# Sequence variants of a nanobody against arsenate reductase

The target is arsenate reductase from Cellulophaga.

Target sequence: MGVISTNKNKITLFYNSENSIGKQCYGYVQASDKEVLGIDISKTNITGTQWAELAEKLEIPVKQLIDTEHPDFVELYGDKAIDMEAHDWIKILDKNPKLVQFPVLVFGENYYQLTSGADFKKYLEANSAGIEKK

Starting nanobody, numbered sequentially along the chain: QVQLVESGGGMVQPGGSLRLSCAASGFTVSDYVTSWVRRAPGKGPEWVSSILGHISITLYADSVKGRFTISRDNAKNTLYLQMNSLKPEDTALYYCAKGSFTKLFEYDDWGQGTQVTVSS

The predicted pose of the binder on its target:
Amino acid sequence: MGVISTNKNKITLFYNSENSIGKQCYGYVQASDKEVLGIDISKTNITGTQWAELAEKLEIPVKQLIDTEHPDFVELYGDKAIDMEAHDWIKILDKNPKLVQFPVLVFGENYYQLTSGADFKKYLEANSAGIEKK
Amino acid sequence: QVQLVESGGGMVQPGGSLRLSCAASGFTVSDYVTSWVRRAPGKGPEWVSSILGHISITLYADSVKGRFTISRDNAKNTLYLQMNSLKPEDTALYYCAKGSFTKLFEYDDWGQGTQVTVSS
């Protein structure tokens, strides 16, 4: 029996269509039986402050959204990362959305950072017990 | 019977501010993507900003990022656009639009719009 609640049938995915993890996760999410809103961060602007709000919901520090191993990060900010405070990380995200490597999944009231399509399948099963769409 | 009624437009000098309101009826704003879209003289519609239905994440066009803030009051079923540091190129008829959940730039219903004029 399907649940009528719109929250349990709806997924929002923040992803970058220009990176491989983003493309992979979007593919898995689109193949699900859920209604999907995909927000391609390469085509829309999410501010550093809003990334900070997402990090808060994910219960991670803002810097954990940033791929600090990315060549562009290393070139621009390498040694400066030691001295960075929270507002500096927010400014980095505001200027460099491509440094957000991993998608953010919103499913109901839950927020997840996805590192693979397998992460999506795991969270889908955990949140959709008793919910089916044929 | 979906209705969207925009208000708060007017004339303002460059650098000024305005706050637009959109009273919605016939649907719950928190269930849908809701957006501000503008139409400048002689141009087609241009997306300005959206707020997602089930989360408070807001999205902005490059041309308004950092100057405009979209918000919503779910209890009043009302959408807002705070416009700061206004420029003459912001002159347009501003519409509030109801979208679907699944597509960001599709608009099912619109209001009649409220005129914003920024003149030097």

All structures and binding changes described here are computed predictions, not measurements.

1. One would expect the p.Gly53Trp + p.Thr58Glu mutant to bind the target more weakly than the starting design. Both positions lie in the nanobody's CDR2, where Gly53 has no steady partner and the backbone of Thr58 hydrogen-bonds to target Gln50. The mutant cannot be placed reliably on the target, so its new contacts are unknown. A bulky indole in place of glycine may distort the loop, or the added charge may be unwelcome, but the two effects cannot be separated. The starting design remains the running best.

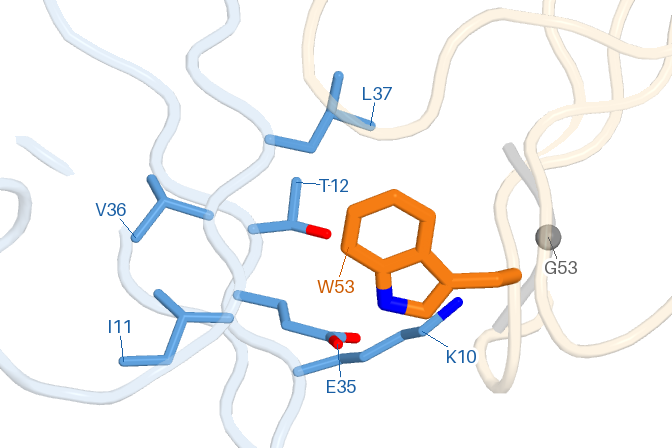
The p.Gly53Trp site near target Lys10 to Thr12 and Glu35 to Leu37, with the old residue in gray, the new side chain in orange and target residues in blue. Here and below, any dashes link polar atoms that lie close in one sampled model; the text goes by what most predictions agree on, which may be fewer bonds.

2. The p.Leu52Phe mutation is evaluated for its effect on binding, and the prediction is unfavorable. Leu52 of CDR2 rests against a hydrophobic patch formed by target Phe14, Leu37 and Ile39, whereas the phenylalanine mutant has no dependable binding geometry. Both side chains are nonpolar, which suggests that the larger, rigid ring is the wrong shape for this space. Leucine stays.

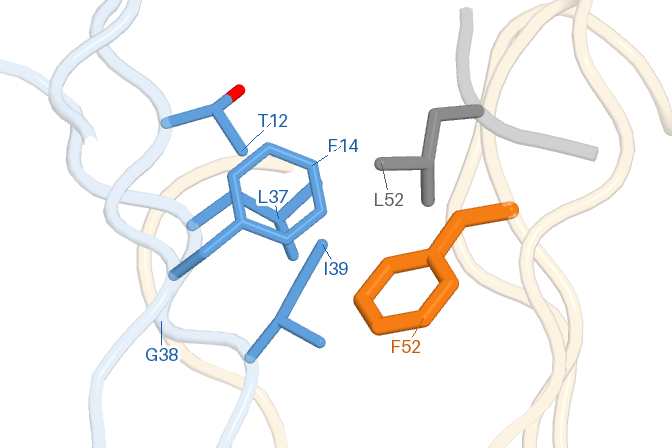
The p.Leu52Phe mutation beside target Thr12, Phe14, Leu37, Gly38 and Ile39.

3. For p.Lys103Ile, the predicted effect on binding is about neutral. Lys103 of CDR3 only grazes target Leu37, and isoleucine does the same. Exchanging a charged side chain for a branched hydrocarbon thus adds no real packing, and the mutation is not carried forward.

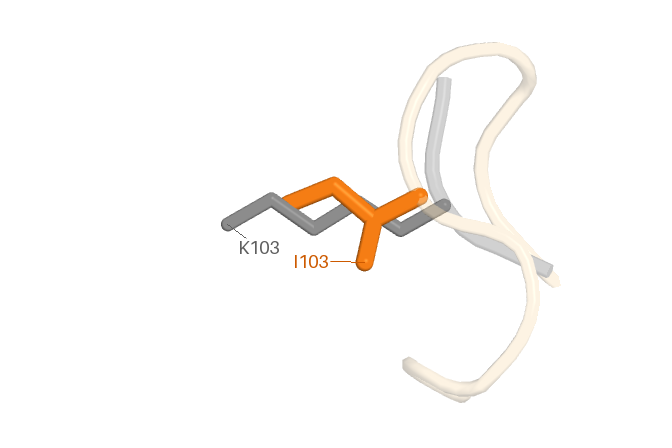
The p.Lys103Ile mutation, with no target residue near enough to be drawn.

4. The computed affinity of the p.Val33Leu + p.Phe105Arg mutant decreases relative to the running best. Before mutation, Val33 of CDR1 brushes target Leu37, and Phe105 of CDR3 lies just within reach of target Thr44. Afterward, the arrangement of the complex is uncertain. Such light contacts do not explain the loss, and neither mutation can be blamed alone. Both are set aside.

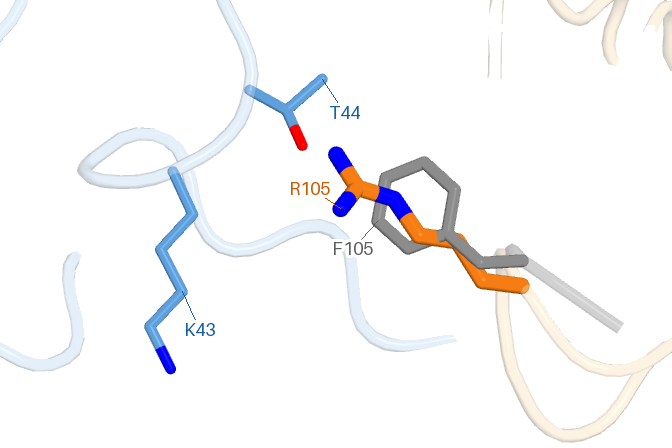
The p.Phe105Arg mutation next to target Lys43 and Thr44.

5. Carrying p.Ile57Leu, the nanobody is expected to attach to the target less firmly. Ile57 of CDR2 packs against target Phe14 and the helix residue Leu54, but no trustworthy complex emerges with leucine. The two side chains are isomers, branched at the β-carbon in isoleucine and the γ-carbon in leucine. The position therefore seems sensitive to shape even when size and hydrophobicity are conserved, and isoleucine is retained.

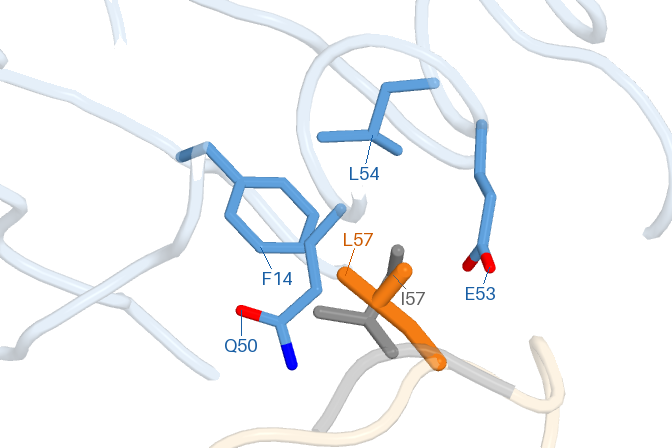
The p.Ile57Leu mutation among target Phe14, Gln50, Glu53 and Leu54.

6. Compared with the running best, p.Ile55Leu is predicted to reduce affinity. Ile55 of CDR2 lies against target Phe14, Val106 and Tyr111, all on β-strands. With leucine, the nanobody's placement is too uncertain to assign contacts. Moving the branch point may spoil a close fit to a strand surface that has little freedom to adjust. The running best is unchanged.

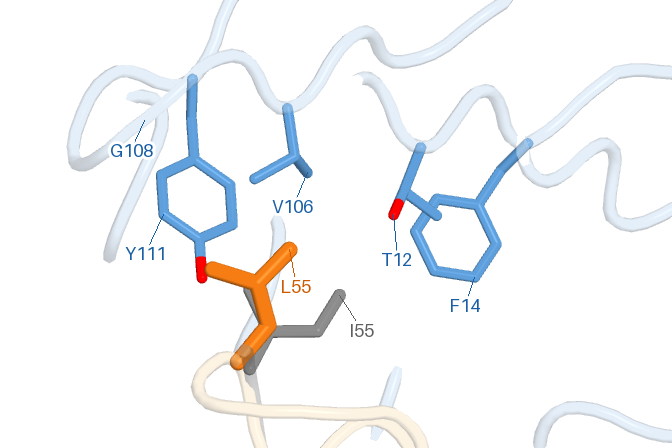
The p.Ile55Leu mutant laid onto the earlier design's pose, with target Thr12, Phe14, Val106 and Tyr111.

7. One would expect the p.Phe105Gln mutant to bind more weakly than the running best. The nanobody's Phe105 makes only glancing contact with target Thr44, yet the glutamine mutant has no reliable docking position. The contacts alone do not account for this. The ring may help support CDR3, an idea also consistent with the arginine in mutant 4, although that came with a second mutation. Phenylalanine is kept.

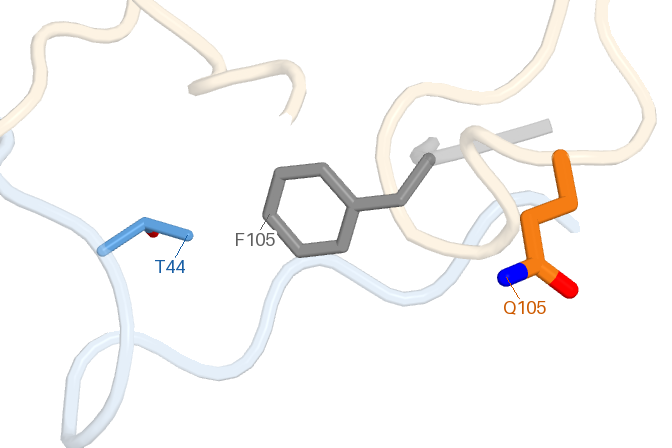
The p.Phe105Gln mutant superimposed on the earlier design's pose, beside target Thr44.

8. When p.Phe101Arg + p.Thr102Lys is evaluated for binding, the prediction is unfavorable. In CDR3, Phe101 packs against target Lys10, Ile11, Glu35 and Leu37, while Thr102 leans on the same glutamate. Two positive side chains could in principle pair with that acid, but no credible complex is obtained. Lost nonpolar packing or repulsion from target Lys10 may contribute, though each mutation's share is unknown. Neither is kept.

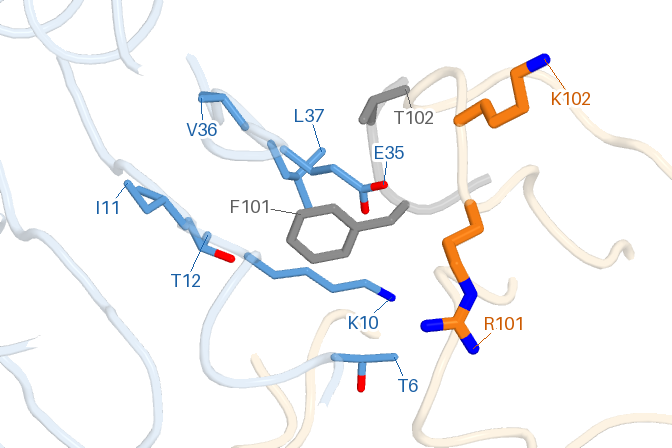
The p.Phe101Arg + p.Thr102Lys mutant laid onto the earlier design's pose, with target Thr6, Lys10 to Thr12 and Glu35 to Leu37.

9. For p.Thr102Val, the predicted effect on binding is favorable. Valine preserves the branched shape of threonine while replacing its hydroxyl with a methyl group, and it still packs against target Glu35. The new contact appears farther along CDR3, where Leu104 now meets target Ile39. The benefit may therefore come from a small adjustment of the loop. This mutant becomes the running best.

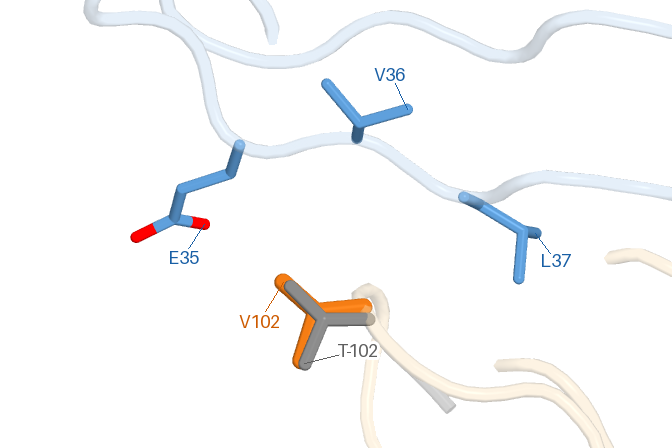
The p.Thr102Val mutation alongside target Glu35, Val36 and Leu37.

10. The computed affinity of the p.Thr58Ala mutant increases greatly over the running best. Thr58 of CDR2 makes a backbone hydrogen bond to target Gln50, whereas Ala58 in this model only skims target Asn45, Ile46 and Gln50. These contacts do not explain so large a gain. One possibility is that the smaller side chain lets the surrounding segment settle more comfortably against the target. The new running best carries both Ala58 and Val102.

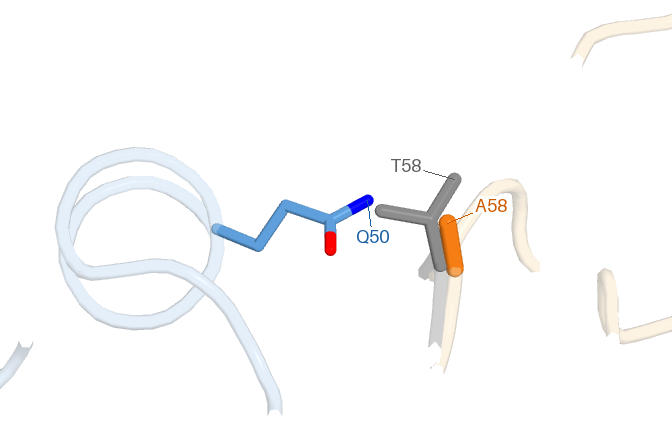
The p.Thr58Ala mutation next to target Gln50.

11. Carrying p.Ile57His, the nanobody is expected to attach far less firmly. In the running best, Ile57 now nestles among target Phe14, Ile46, Gln50 and Leu54, but the histidine mutant cannot be positioned with confidence. A flat, polar imidazole is probably a poor match in both shape and chemistry for this largely hydrophobic site. The mutation is dropped.

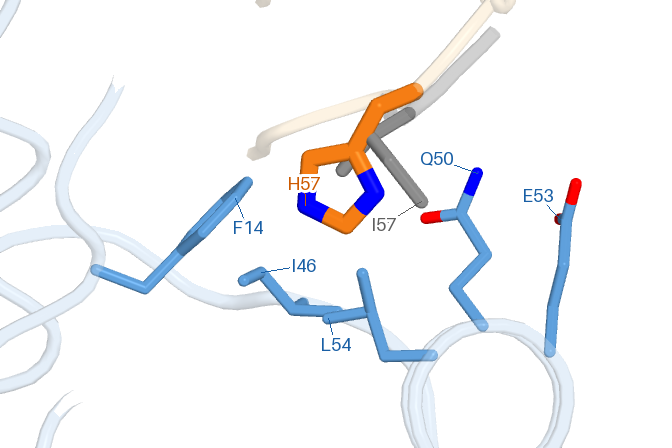
The p.Ile57His mutant overlaid on the earlier design's pose, with target Phe14, Ile46, Gln50, Glu53 and Leu54.

12. Compared with the running best, p.Leu104Gln is predicted to reduce affinity sharply. Leu104 of CDR3 supplies the contact with target Ile39 that appears in mutant 9, and with glutamine the complex is no longer well defined. An amide pressed against a hydrocarbon side chain would give up water without gaining hydrogen bonds, which plausibly accounts for the loss. Leucine stays.

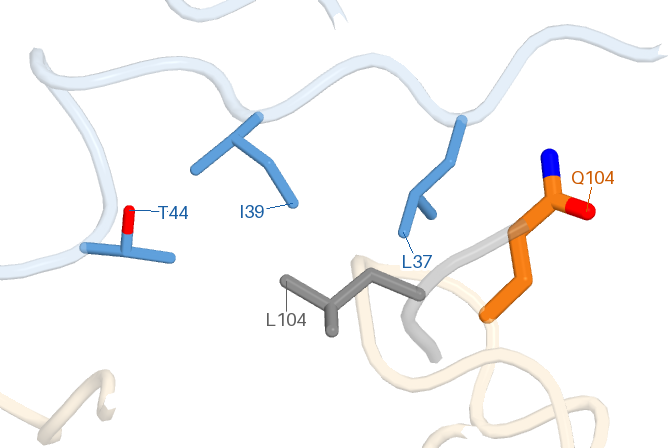
The p.Leu104Gln mutant laid onto the earlier design's pose, with target Leu37, Ile39 and Thr44.

13. One would expect the p.Phe101Pro + p.Val102Thr mutant to bind more tightly than the running best. Phe101 of CDR3 contacts target Lys10, Ile11, Glu35, Val36 and Leu37, of which proline keeps only Glu35. The nanobody's Val102 by now only brushes target residues 35 to 37, whereas the restored threonine packs against target Val36. The nanobody's Phe105 also gains packing on target Thr44. Proline restricts the backbone and may hold CDR3 in a useful conformation, but the two mutations are not tested separately in this background. Both are carried forward, together with Ala58.

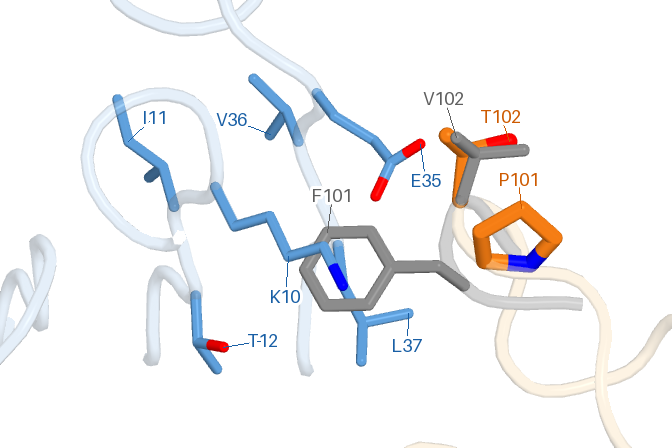
The p.Phe101Pro + p.Val102Thr mutations beside target Lys10 to Thr12 and Glu35 to Leu37.

14. The p.Ile57Glu mutation is evaluated for its effect on binding, and the prediction is strongly unfavorable. The nanobody's Ile57 still sits among target Phe14, Ile46, Gln50 and Leu54, while the glutamate mutant yields no convincing placement. Burying a carboxylate among uncharged, mostly nonpolar neighbors probably carries a heavy desolvation cost. Mutant 13 remains the running best.

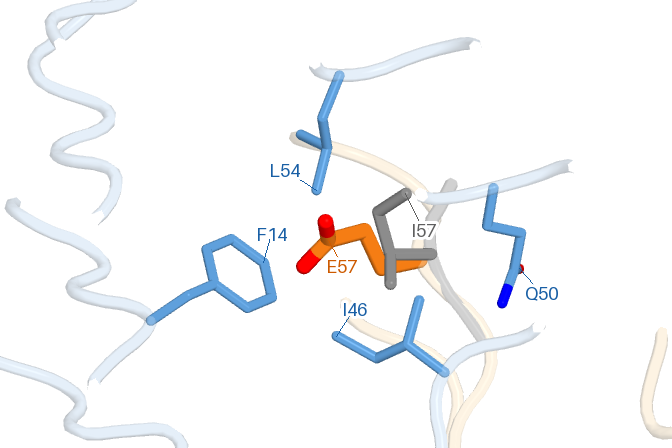
The p.Ile57Glu mutant superimposed on the earlier design's pose, with target Phe14, Ile46, Gln50 and Leu54.

15. For p.Lys103Leu, the predicted effect on binding is a large loss. Lysine and leucine at this CDR3 position both just graze target Leu37, but the nanobody shifts on the target and CDR2 gives up contacts. Its Leu52 no longer packs against target Ile39, and target Gln50 loses both the packing of Ile57 and a hydrogen bond that the Ala58 backbone makes in the running best. Isoleucine is about neutral in mutant 3, so loss of charge alone is an unlikely explanation. The shape of leucine or the altered CDR3 background may matter instead. Lysine is retained.

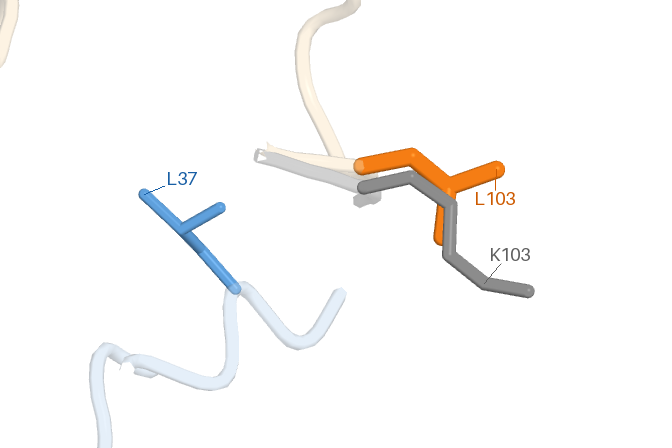
The p.Lys103Leu mutation near target Leu37.

16. The computed affinity of the p.Ile57Leu mutant, made this time from the current running best, decreases steeply. The nanobody's isoleucine contacts target Phe14, Ile46, Gln50 and Leu54, and leucine again leaves the binding geometry unresolved. Agreement with mutant 5 across two backgrounds strengthens the inference that this site selects for the branching of isoleucine. The mutation is not kept.

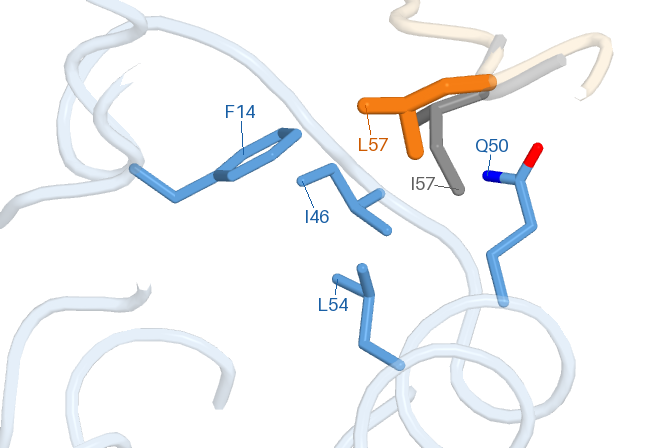
The p.Ile57Leu mutant overlaid on the earlier design's pose, with target Phe14, Ile46, Gln50 and Leu54.

The best design overall is mutant 13. It differs from the start by p.Thr58Ala + p.Phe101Pro, since position 102 has returned to threonine. It is predicted to bind far better than the starting nanobody, and its interface is modeled with confidence.

Final sequence: QVQLVESGGGMVQPGGSLRLSCAASGFTVSDYVTSWVRRAPGKGPEWVSSILGHISIALYADSVKGRFTISRDNAKNTLYLQMNSLKPEDTALYYCAKGSPTKLFEYDDWGQGTQVTVSS

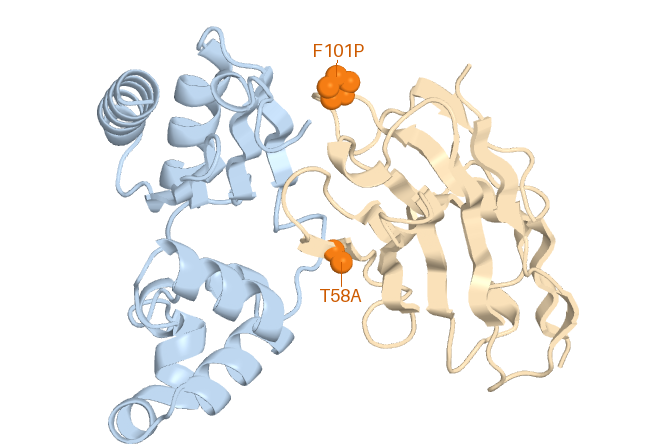
The whole final complex, with the target in pale blue, the nanobody in pale orange and the side chains that differ from the start as orange spheres.

The predictions favor a binder that presents closely fitting aliphatic side chains from CDR2 around target Phe14. The nanobody's Leu52, Ile55 and Ile57 all meet that ring. In the final complex, Leu52 also reaches target Ile39, Ile55 reaches target Thr12 and Val106, and Ile57 reaches target Ile46, Gln50 and Leu54. At binder position 58, which hydrogen-bonds to target Gln50 through its backbone, the small alanine is strongly preferred to threonine.

In CDR3, the favored arrangement pairs Pro101 with Thr102 along target Glu35 and Val36, keeps Lys103, and sets the nonpolar Leu104 and Phe105 against target Ile39 and Thr44, respectively. Other modeled contacts are untested by mutation. In CDR2, His54 hydrogen-bonds to target Asn7, and Leu59 packs against target Ile39 and Ile46. In the framework, Trp47 rests on target Thr44, while Tyr60, Asp62 and Lys65 gather around target Asn45.

The predictions argue against phenylalanine at binder position 52, leucine at 55 or 57, histidine or glutamate at 57, leucine at 103, and glutamine at 104 or 105. The double mutants that introduce charge also fare worse, though their causes remain unseparated. Above all, this target appears to want hydrophobic side chains of particular shapes, so that even exchanging isoleucine for leucine lowers predicted affinity.